The target is a TfoX C-terminal domain-containing protein from Gammaproteobacteria.

Target sequence: MSNDLLLLKNLGKTSVLWLHAVGIRTVDELRNRGSAGAYMAVCARGFRTSKVLLYALEGALLNIHWNELTPQHKQALLAQARALAQEHEIAHKLR

Starting antibody Fv, numbered sequentially along each chain: VH: QVQLVQSGAEVKKPGASVKVSCKASGYTFTYFTIHWVRQAPGQGLEWMGYINPFYGWTKYNEKFRGKATMTSDTSASTAYMELSSLRSDDTAVYYCARDFNLGSFRFYWGQGTTVTVSS VL: DIVMTQSPSTLSASVGDRVTITCKASQDISNELAWYQQKPGKAPKLLISDANTLQSGVPSRFSGSGSGTEFTLTISSLQPDDFATYFCQQYYSTTVTFGQGTKLEIK

Structure prediction before any mutation:
């Protein structure tokens, strides 16, 4: 069981550096945050990302290529990300 | 308004099991992890683990591995924590707590469930 | 696991006193530390996150400082409502751990 983020599918050097910048350093930490949580943390830090990052993170967590996600799955992720964004805007502070 | 309501106090004999429930309201249950924390009488807080209801993934403090089982029922917006093979030193208040933003450490706490194990 | 050691275990003080509670981590945890207040029969209440960020609705007499391995909670002028037990918590690791607590008692 590697805890190294770079060994996950869909993730490259840039996305791993973004994860490190928001305090996600290991696979266990990414699992704790979930794909939507990690995505929103990266976006809130001001990195220019796209929804592809959200799908890449989900695929990484599920050990599949991100383009294997169904439309229904993608919609659930987007809904989660929007809900987390609303709660983050209220009172939460990233580091 | 986020709220976590736990099941009532339990009195058990050694060797029995107990299942504590934690019903969530005021948010979408599957979007946030539920942590379980215990507090023995006169003692500090001890993290037991979490469940992520979106995936069904759990992480346990190794001290409680094989002792505690964390599950959830998404249709009921409820998390569960079951303790097996109860001993008197399992006597404690058990809290569920929701993480505000996955790793933000701003918890919304349940009211606690007292579990008493006595012969 | 990251061990969090609080001192003192019990602190006696009077209304108006300045008090300081210390929490020491067994390894560098950056600023990933929270402080909680707990009164008997109640769930813990978050006071401070990220070592020094005061939570909404928490009185300004509470403050936190530190980074790395050593952290402090300070109450600048104790009020009657402040007599409680205080805990630190690290979240640097996904295995969360708490300090053993400091009971702040009226003298």

All structures and effects described here are computed predictions, and real binding may differ.

Q: Heavy-chain Trp57 rests against the target's Arg31 and Leu61, light-chain Glu32 grazes target Arg25, and light-chain Thr95 makes no lasting contact. What happens on mutating tryptophan 57 to arginine, glutamate 32 to tyrosine and threonine 95 to valine?

A: The variant is a far poorer predicted binder than its parent, the starting design, and has no reliable placement on the target. Arginine may suffer beside the like-charged target Arg31, though the other mutations could contribute.

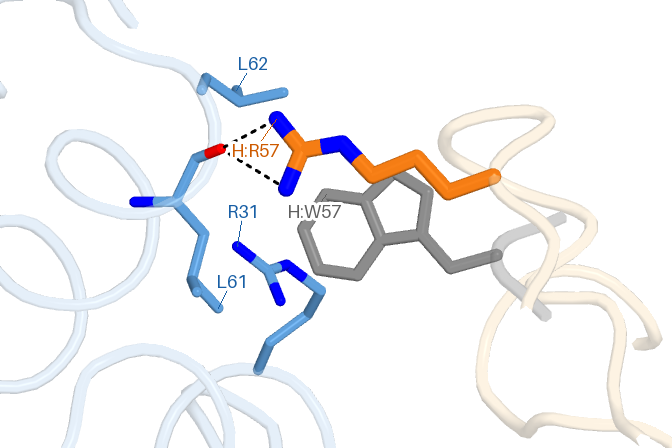
Heavy-chain tryptophan 57 (gray) to arginine (orange), with target Arg31, Leu61 and Leu62 in blue. Only one of the repeated predictions is pictured each time, with dashes for its possible hydrogen bonds; only those that persist from model to model count as bonds in the text.

Q: Heavy-chain Gly103 brushes target Arg33, while its neighbours Asn101 and Ser104 have no consistent partner. What if we change asparagine 101 to aspartate, glycine 103 to alanine and serine 104 to aspartate?

A: This is predicted to diminish binding sharply, so the parent stays. The modelled complex is too uncertain to interpret, but two added negative charges or the loss of glycine's flexibility might disturb this loop, CDR-H3.

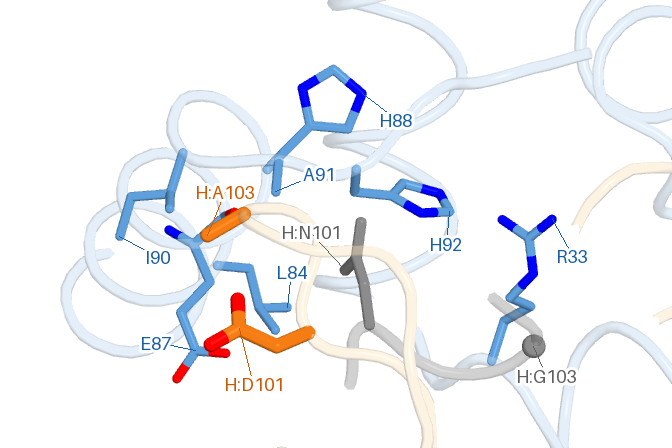
Heavy-chain asparagine 101 to aspartate and glycine 103 to alanine, overlaid on the parent's pose near target Arg33, Leu84 and Glu87.

Q: Heavy-chain Arg98 forms a salt bridge with target Glu87, which heavy-chain Phe100 also touches. Light-chain Tyr92 meets target Arg25 through packing and a backbone hydrogen bond. How do arginine 98 to tyrosine, phenylalanine 100 to isoleucine and tyrosine 92 to histidine fare together?

A: They give a better predicted binder, which becomes the parent. Tyr98 hydrogen-bonds to target Glu87, Ile100 packs against it, and His92 only skims target Glu29. Heavy-chain Tyr50 gains a hydrogen bond to target Asn32, heavy-chain Phe54 reaches target Ala76, and light-chain Thr94 trades target Asn32 for Asp28. The benefit may come from this wider resettling.

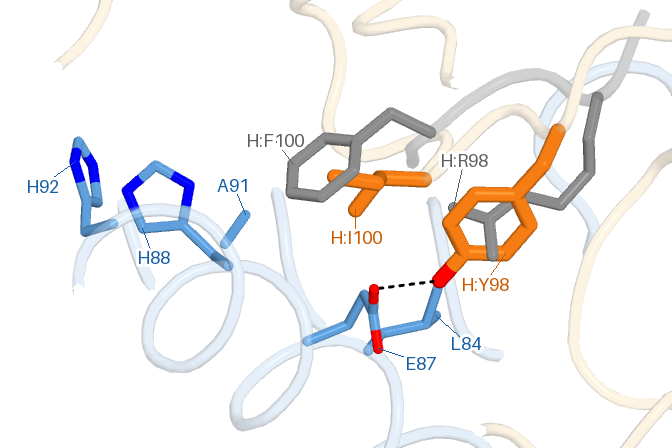
Heavy-chain phenylalanine 100 to isoleucine and arginine 98 to tyrosine, near target Leu84, Glu87 and His88.

Q: Heavy-chain Tyr50 now packs and hydrogen-bonds with target Asn32, while heavy-chain Gly103 and light-chain Ser56 graze target Arg33 and Arg95, respectively. What follows from tyrosine 50 to asparagine, glycine 103 to leucine and serine 56 to arginine?

A: Predicted binding is greatly diminished, and the parent is kept. Leu103 reaches target Ala41 and Arg56 meets target Leu94, but Asn50 hardly contacts target Asn32, and heavy-chain Phe54 loses target Ala76. The new contacts apparently cannot repay those losses.

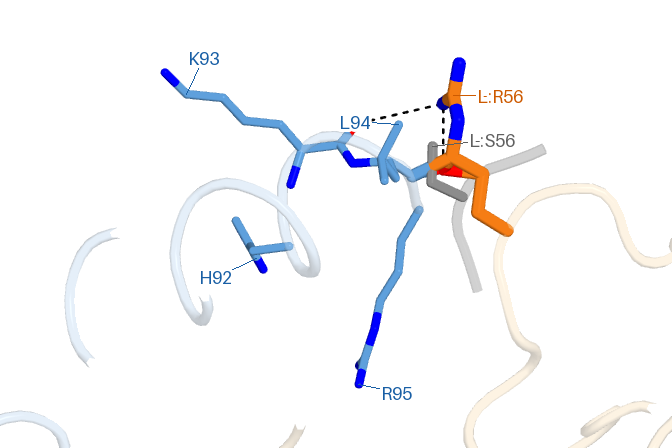
Light-chain serine 56 to arginine, beside target His92, Lys93, Leu94 and Arg95.

Q: Heavy-chain Phe32 lies against target Leu84 and Glu87. Heavy-chain Asn101 now hydrogen-bonds to the backbone of target Asn32 and Arg33, and light-chain Thr94 touches target Asp28 and Glu29. What about phenylalanine 32 to tyrosine, asparagine 101 to glutamate and threonine 94 to serine?

A: The result is a much poorer predicted binder with no trustworthy pose, and it is dropped. One possible reason is that glutamate's side chain cannot donate hydrogen bonds to backbone carbonyls as asparagine's can.

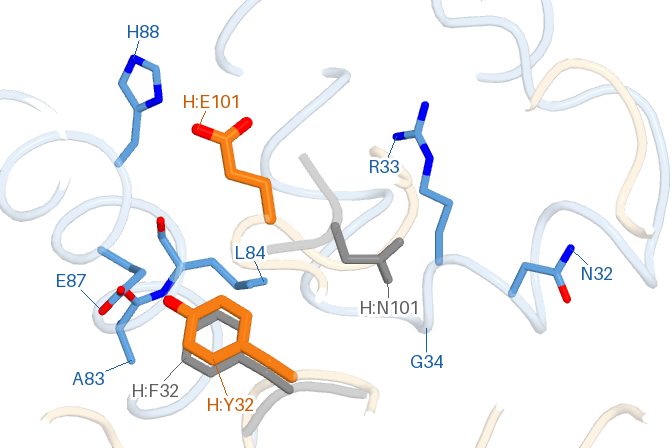
Heavy-chain asparagine 101 to glutamate and phenylalanine 32 to tyrosine, overlaid on the parent's pose near target Asn32, Arg33, Leu84 and Glu87.

Q: Heavy-chain Tyr31 covers target Ala79, Gln80 and Ala83, with a backbone hydrogen bond to Gln80. Heavy-chain Thr33 has no regular contact, and heavy-chain Tyr98 bonds to target Glu87. What do tyrosine 31 to phenylalanine, threonine 33 to glutamine and tyrosine 98 to arginine do?

A: Together they are predicted to boost binding, and all enter the parent. Phe31 keeps the same contacts, the longer Gln33 hydrogen-bonds to the backbone of target Asn32, and Arg98 restores the salt bridge. These gains plausibly outweigh a lost hydrogen bond from heavy-chain Tyr55 to the backbone of target Ser35, though no single mutation can be credited.

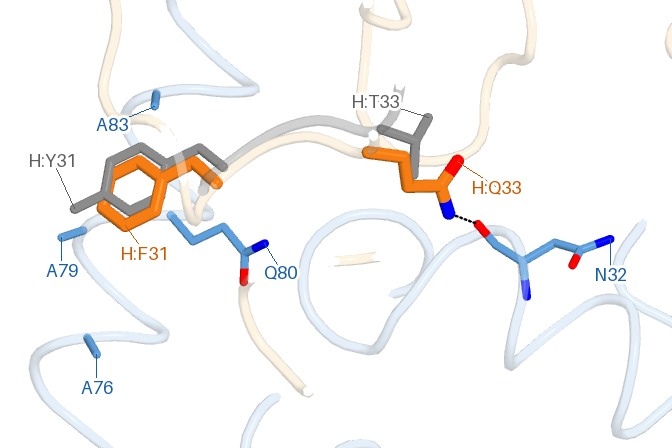
Heavy-chain tyrosine 31 to phenylalanine and threonine 33 to glutamine, with target Asn32, Ala79, Gln80 and Ala83.

Q: In this parent, heavy-chain Asn101 only brushes target Leu84, Glu87 and His88. What is the effect of asparagine 101 to arginine alone?

A: It makes a poorer predicted binder, so asparagine stays. The arginine lands near target Arg95, and repulsion between the positive charges is the likely cost.

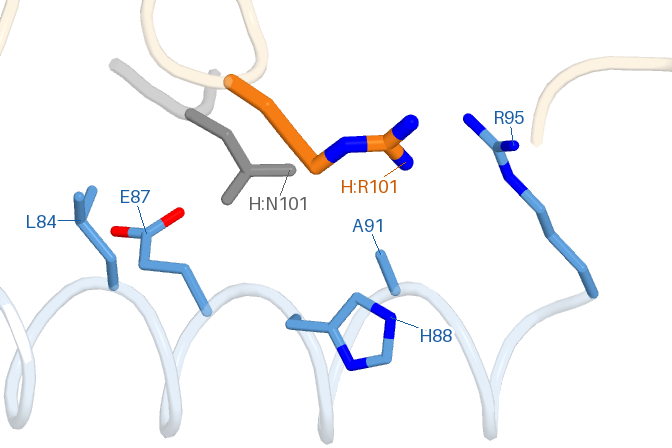
Heavy-chain asparagine 101 to arginine, near target Glu87, His88 and Arg95.

Q: Heavy-chain Phe32 still contacts target Leu84 and Glu87, heavy-chain Trp57 target Arg31 and Leu61, and light-chain Thr94 target Asp28. What if we combine phenylalanine 32 to tyrosine, tryptophan 57 to arginine and threonine 94 to serine?

A: The combination is predicted to diminish binding severely and is set aside, its pose unresolved. Both variants carrying Arg57 fare badly, which suggests that this patch prefers tryptophan's broad ring, although neither tests that mutation alone.

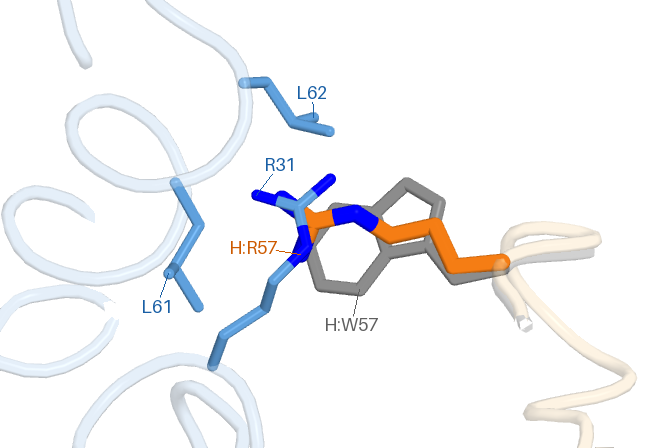
Heavy-chain tryptophan 57 to arginine, overlaid on the parent's pose beside target Arg31, Leu61 and Leu62.

Q: Heavy-chain Tyr55 hydrogen-bonds to target Ser35 and Glu58 and leans on Glu58 and Leu62. Heavy-chain Arg98 pairs with target Glu87, and heavy-chain Phe105 covers target Asn32. How does the design respond to tyrosine 55 to methionine, arginine 98 to asparagine and phenylalanine 105 to asparagine?

A: It becomes a far poorer predicted binder that cannot be placed with confidence, so the parent stands. Removing a bonding hydroxyl, a charge pair and two rings probably strips away too many anchors.

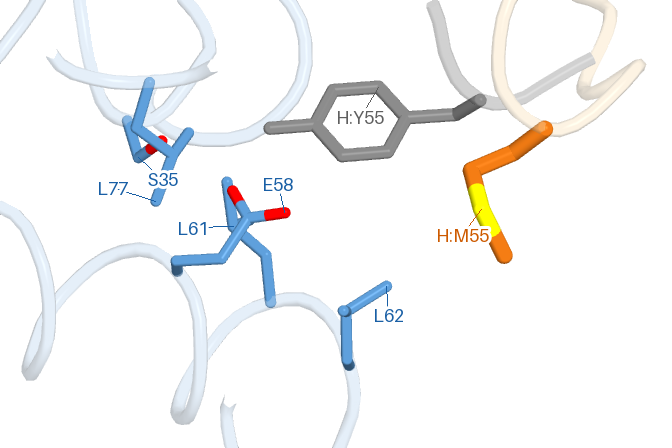
Heavy-chain tyrosine 55 to methionine, overlaid on the parent's pose near target Ser35, Glu58 and Leu62.

Q: Heavy-chain Phe54 nestles against target Ala76, Leu77 and Gln80, heavy-chain Tyr55 bonds to target Ser35 and Glu58, and heavy-chain Asn101 skims the target around Glu87. What comes of phenylalanine 54 to histidine, tyrosine 55 to alanine and asparagine 101 to lysine?

A: Binding is expected to diminish greatly, and none is kept. No dependable structure shows why, but histidine is more polar than phenylalanine, alanine lacks tyrosine's reach and hydroxyl, and lysine brings the same charge as the earlier Arg101.

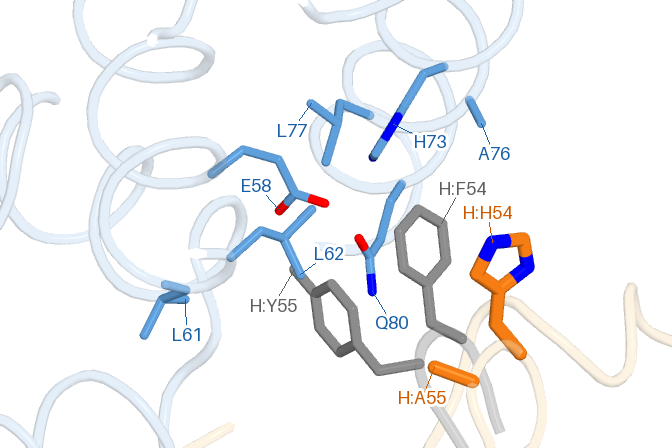
Heavy-chain phenylalanine 54 to histidine and tyrosine 55 to alanine, overlaid on the parent's pose near target Glu58, Leu62, Leu77 and Gln80.

Q: Heavy-chain Phe31 lies across target Ala79, Gln80 and Ala83 and makes a backbone hydrogen bond to Gln80. How does phenylalanine 31 to isoleucine compare?

A: Isoleucine gives a poorer predicted binder, so phenylalanine remains. Ile31 contacts target Gln80, Ala83, Leu84 and Glu87, leaving Ala79, while heavy-chain Thr30 takes over the backbone bond and heavy-chain Tyr50 gains packing against target Asn32. A flat ring seems to fit this helix face better than a branched side chain.

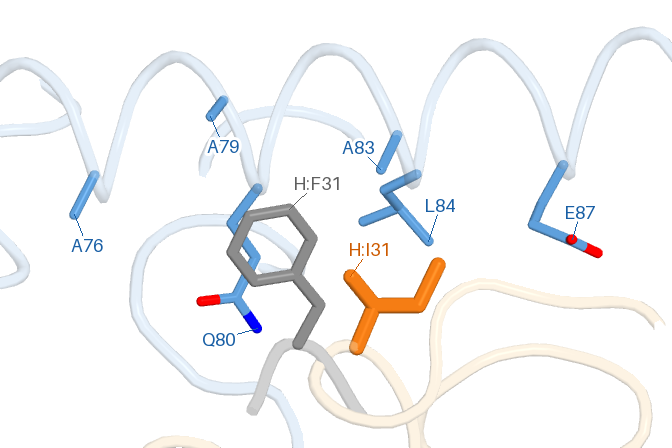
Heavy-chain phenylalanine 31 to isoleucine, with target Ala79, Gln80, Ala83, Leu84 and Glu87.

Q: Heavy-chain Tyr55 engages target Ser35, Glu58 and Leu62, heavy-chain Trp57 covers target Arg31 and Leu61, and heavy-chain Gly103 grazes target Asn32 and Arg33. What should we expect from tyrosine 55 to leucine, tryptophan 57 to phenylalanine and glycine 103 to threonine?

A: This much poorer predicted binder has no convincing pose and is discarded. Hydrophobic character alone may be insufficient at positions 55 and 57, or threonine may strain the loop at 103.

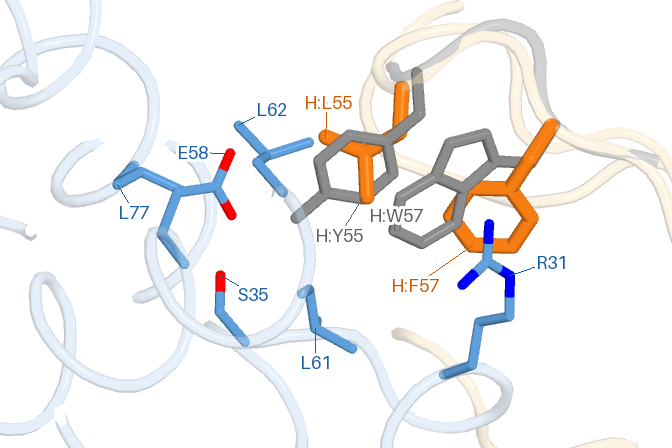
Heavy-chain tyrosine 55 to leucine and tryptophan 57 to phenylalanine, overlaid on the parent's pose near target Arg31, Ser35, Glu58 and Leu61.

Q: Heavy-chain Tyr50 hydrogen-bonds to target Asn32, heavy-chain Leu102 sits against target Arg33 and Leu84, and heavy-chain Gly103 lightly touches target Asn32 and Arg33. What happens with tyrosine 50 to asparagine, leucine 102 to tyrosine and glycine 103 to glutamine?

A: They are predicted to diminish binding, leaving the parent in place. Yet Asn50 keeps the hydrogen bond, Tyr102 spreads over target Gly37, Met40, Ala41, Leu84 and His88, Gln103 meets target Ala41, and light-chain Thr94 gains target Asn32. The contacts do not explain the decline.

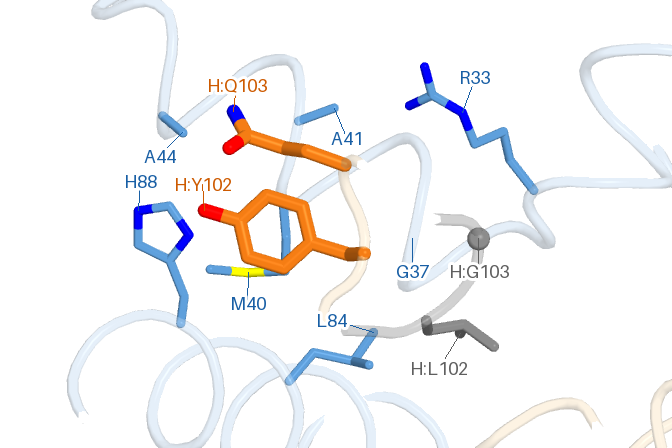
Heavy-chain leucine 102 to tyrosine and glycine 103 to glutamine, with the parent overlaid on the variant's pose near target Gly37, Met40, Ala41 and Leu84.

Q: Heavy-chain Phe54 contacts target Ala76, Leu77 and Gln80, heavy-chain Leu102 target Arg33 and Leu84, and heavy-chain Phe105 target Asn32. What about phenylalanine 54 to glutamate, leucine 102 to phenylalanine and phenylalanine 105 to aspartate?

A: A far poorer predicted binder results, with an uncertain placement, and the parent is retained. Carboxylates are costly to remove from water, so putting them where rings packed is a plausible cause.

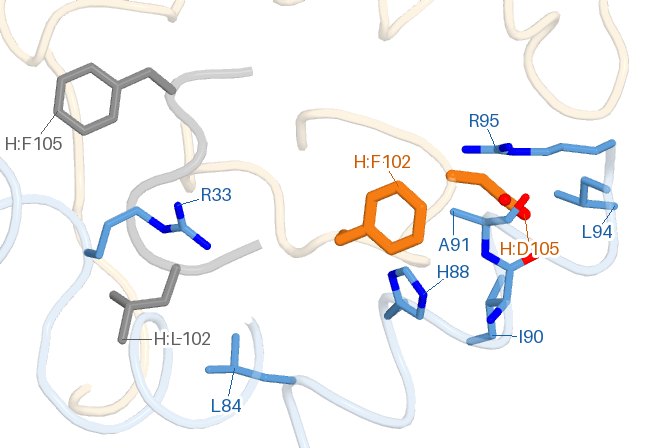
Heavy-chain leucine 102 to phenylalanine and phenylalanine 105 to aspartate, overlaid on the parent's pose near target Arg33, Leu84 and His88.

Q: Heavy-chain Phe31 and Phe54 share the target helix around Gln80, while heavy-chain Tyr55 bonds to target Ser35 and Glu58. How do phenylalanine 31 to threonine, phenylalanine 54 to isoleucine and tyrosine 55 to phenylalanine fare?

A: Predicted binding diminishes steeply, no reliable complex emerges, and the variant is dropped. Losing the ring at 31 is already unfavourable with isoleucine, and losing the ring at 54 and the hydroxyl at 55 may add to the cost.

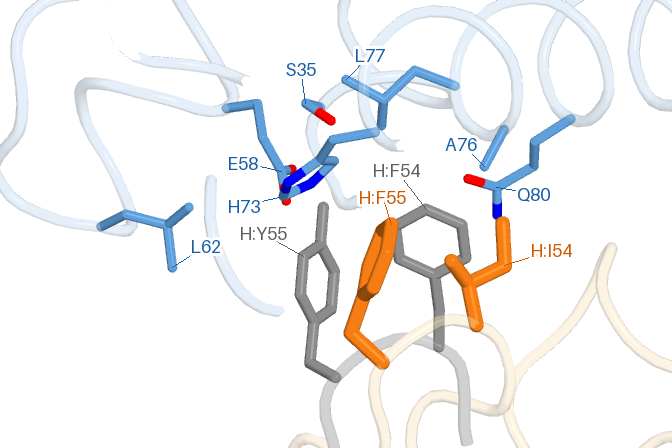
Heavy-chain tyrosine 55 to phenylalanine and phenylalanine 54 to isoleucine, near target Ser35, Glu58, Leu77 and Gln80.

Q: Heavy-chain Phe105 rests on target Asn32, light-chain His92 has no stable partner, and light-chain Thr94 touches target Asp28. What follows from phenylalanine 105 to tyrosine, histidine 92 to tyrosine and threonine 94 to serine?

A: The variant is a much poorer predicted binder and is not kept. Tyr105 and Ser94 merely graze target Asn32, heavy-chain Tyr50 gains packing there, and Tyr92 finds no steady partner. Looser packing at 105 and 94 may be responsible. Every variant with Ser94 fares badly, though always alongside other mutations.

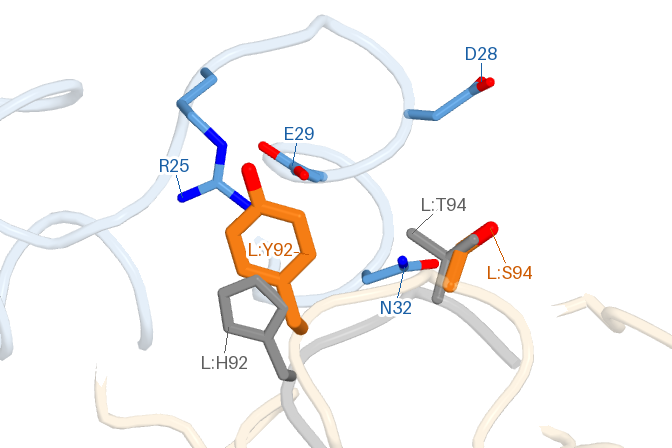
Light-chain threonine 94 to serine and histidine 92 to tyrosine, with target Arg25, Asp28, Glu29 and Asn32.

Q: In the current parent, light-chain Ser56 sits against target Leu94. What does serine 56 to leucine do?

A: It is predicted to boost binding and is carried forward. Leu56 touches the same residue, and light-chain Thr94 gains packing against target Glu29 and Asn32. A nonpolar side chain probably suits the target's leucine better than a small polar one does.

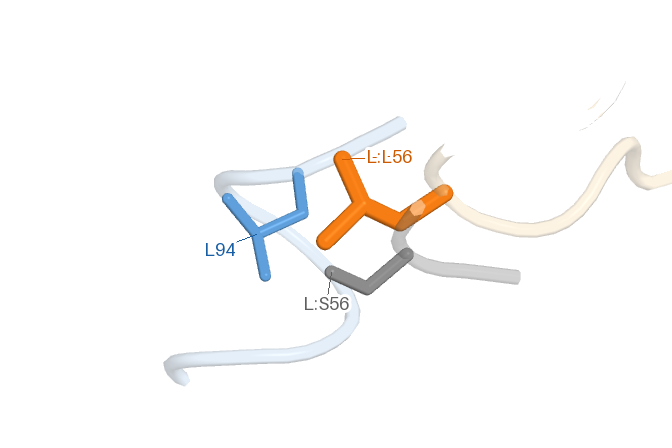
Light-chain serine 56 to leucine, beside target Leu94.

That variant is the best of the series, a far better predicted binder than the start, with a confidently modelled interface. It differs from the start by heavy-chain Phe31, Gln33 and Ile100 and light-chain Leu56 and His92.

Final sequence: VH: QVQLVQSGAEVKKPGASVKVSCKASGYTFTFFQIHWVRQAPGQGLEWMGYINPFYGWTKYNEKFRGKATMTSDTSASTAYMELSSLRSDDTAVYYCARDINLGSFRFYWGQGTTVTVSS VL: DIVMTQSPSTLSASVGDRVTITCKASQDISNELAWYQQKPGKAPKLLISDANTLQLGVPSRFSGSGSGTEFTLTISSLQPDDFATYFCQQYHSTTVTFGQGTKLEIK

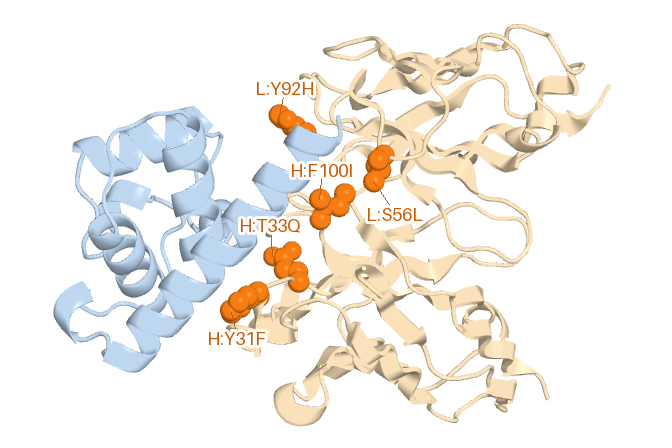
The whole final complex, with the target pale blue, the binder pale orange and side chains that differ from the start as orange spheres.

The predictions favor a binder that meets this target's helices with heavy-chain aromatic rings: Phe31 on target Ala79, Gln80 and Ala83, Phe32 on Leu84 and Glu87, Phe54 on Ala76, Leu77 and Gln80, and Trp57 on Arg31 and Leu61. The heavy chain also supplies the polar anchors, with Tyr55 bonding to target Ser35 and Glu58, Gln33 and Tyr50 to target Asn32, and the positive Arg98 to target Glu87. Heavy-chain Leu102 and Phe105 add nonpolar packing around target Arg33, Leu84 and Asn32. Light-chain Leu56 offers a hydrophobic partner to target Leu94, and light-chain Thr94 fits against target Glu29 and Asn32.

Single mutations give the clearest guidance, with predictions favoring phenylalanine over isoleucine at heavy-chain 31, leucine over serine at light-chain 56, and no arginine at heavy-chain 101 near target Arg95. Less directly, the combined mutations argue for keeping heavy-chain Gly103 and Tyr55 and light-chain Thr94, and against replacing the interface rings with charged or smaller side chains.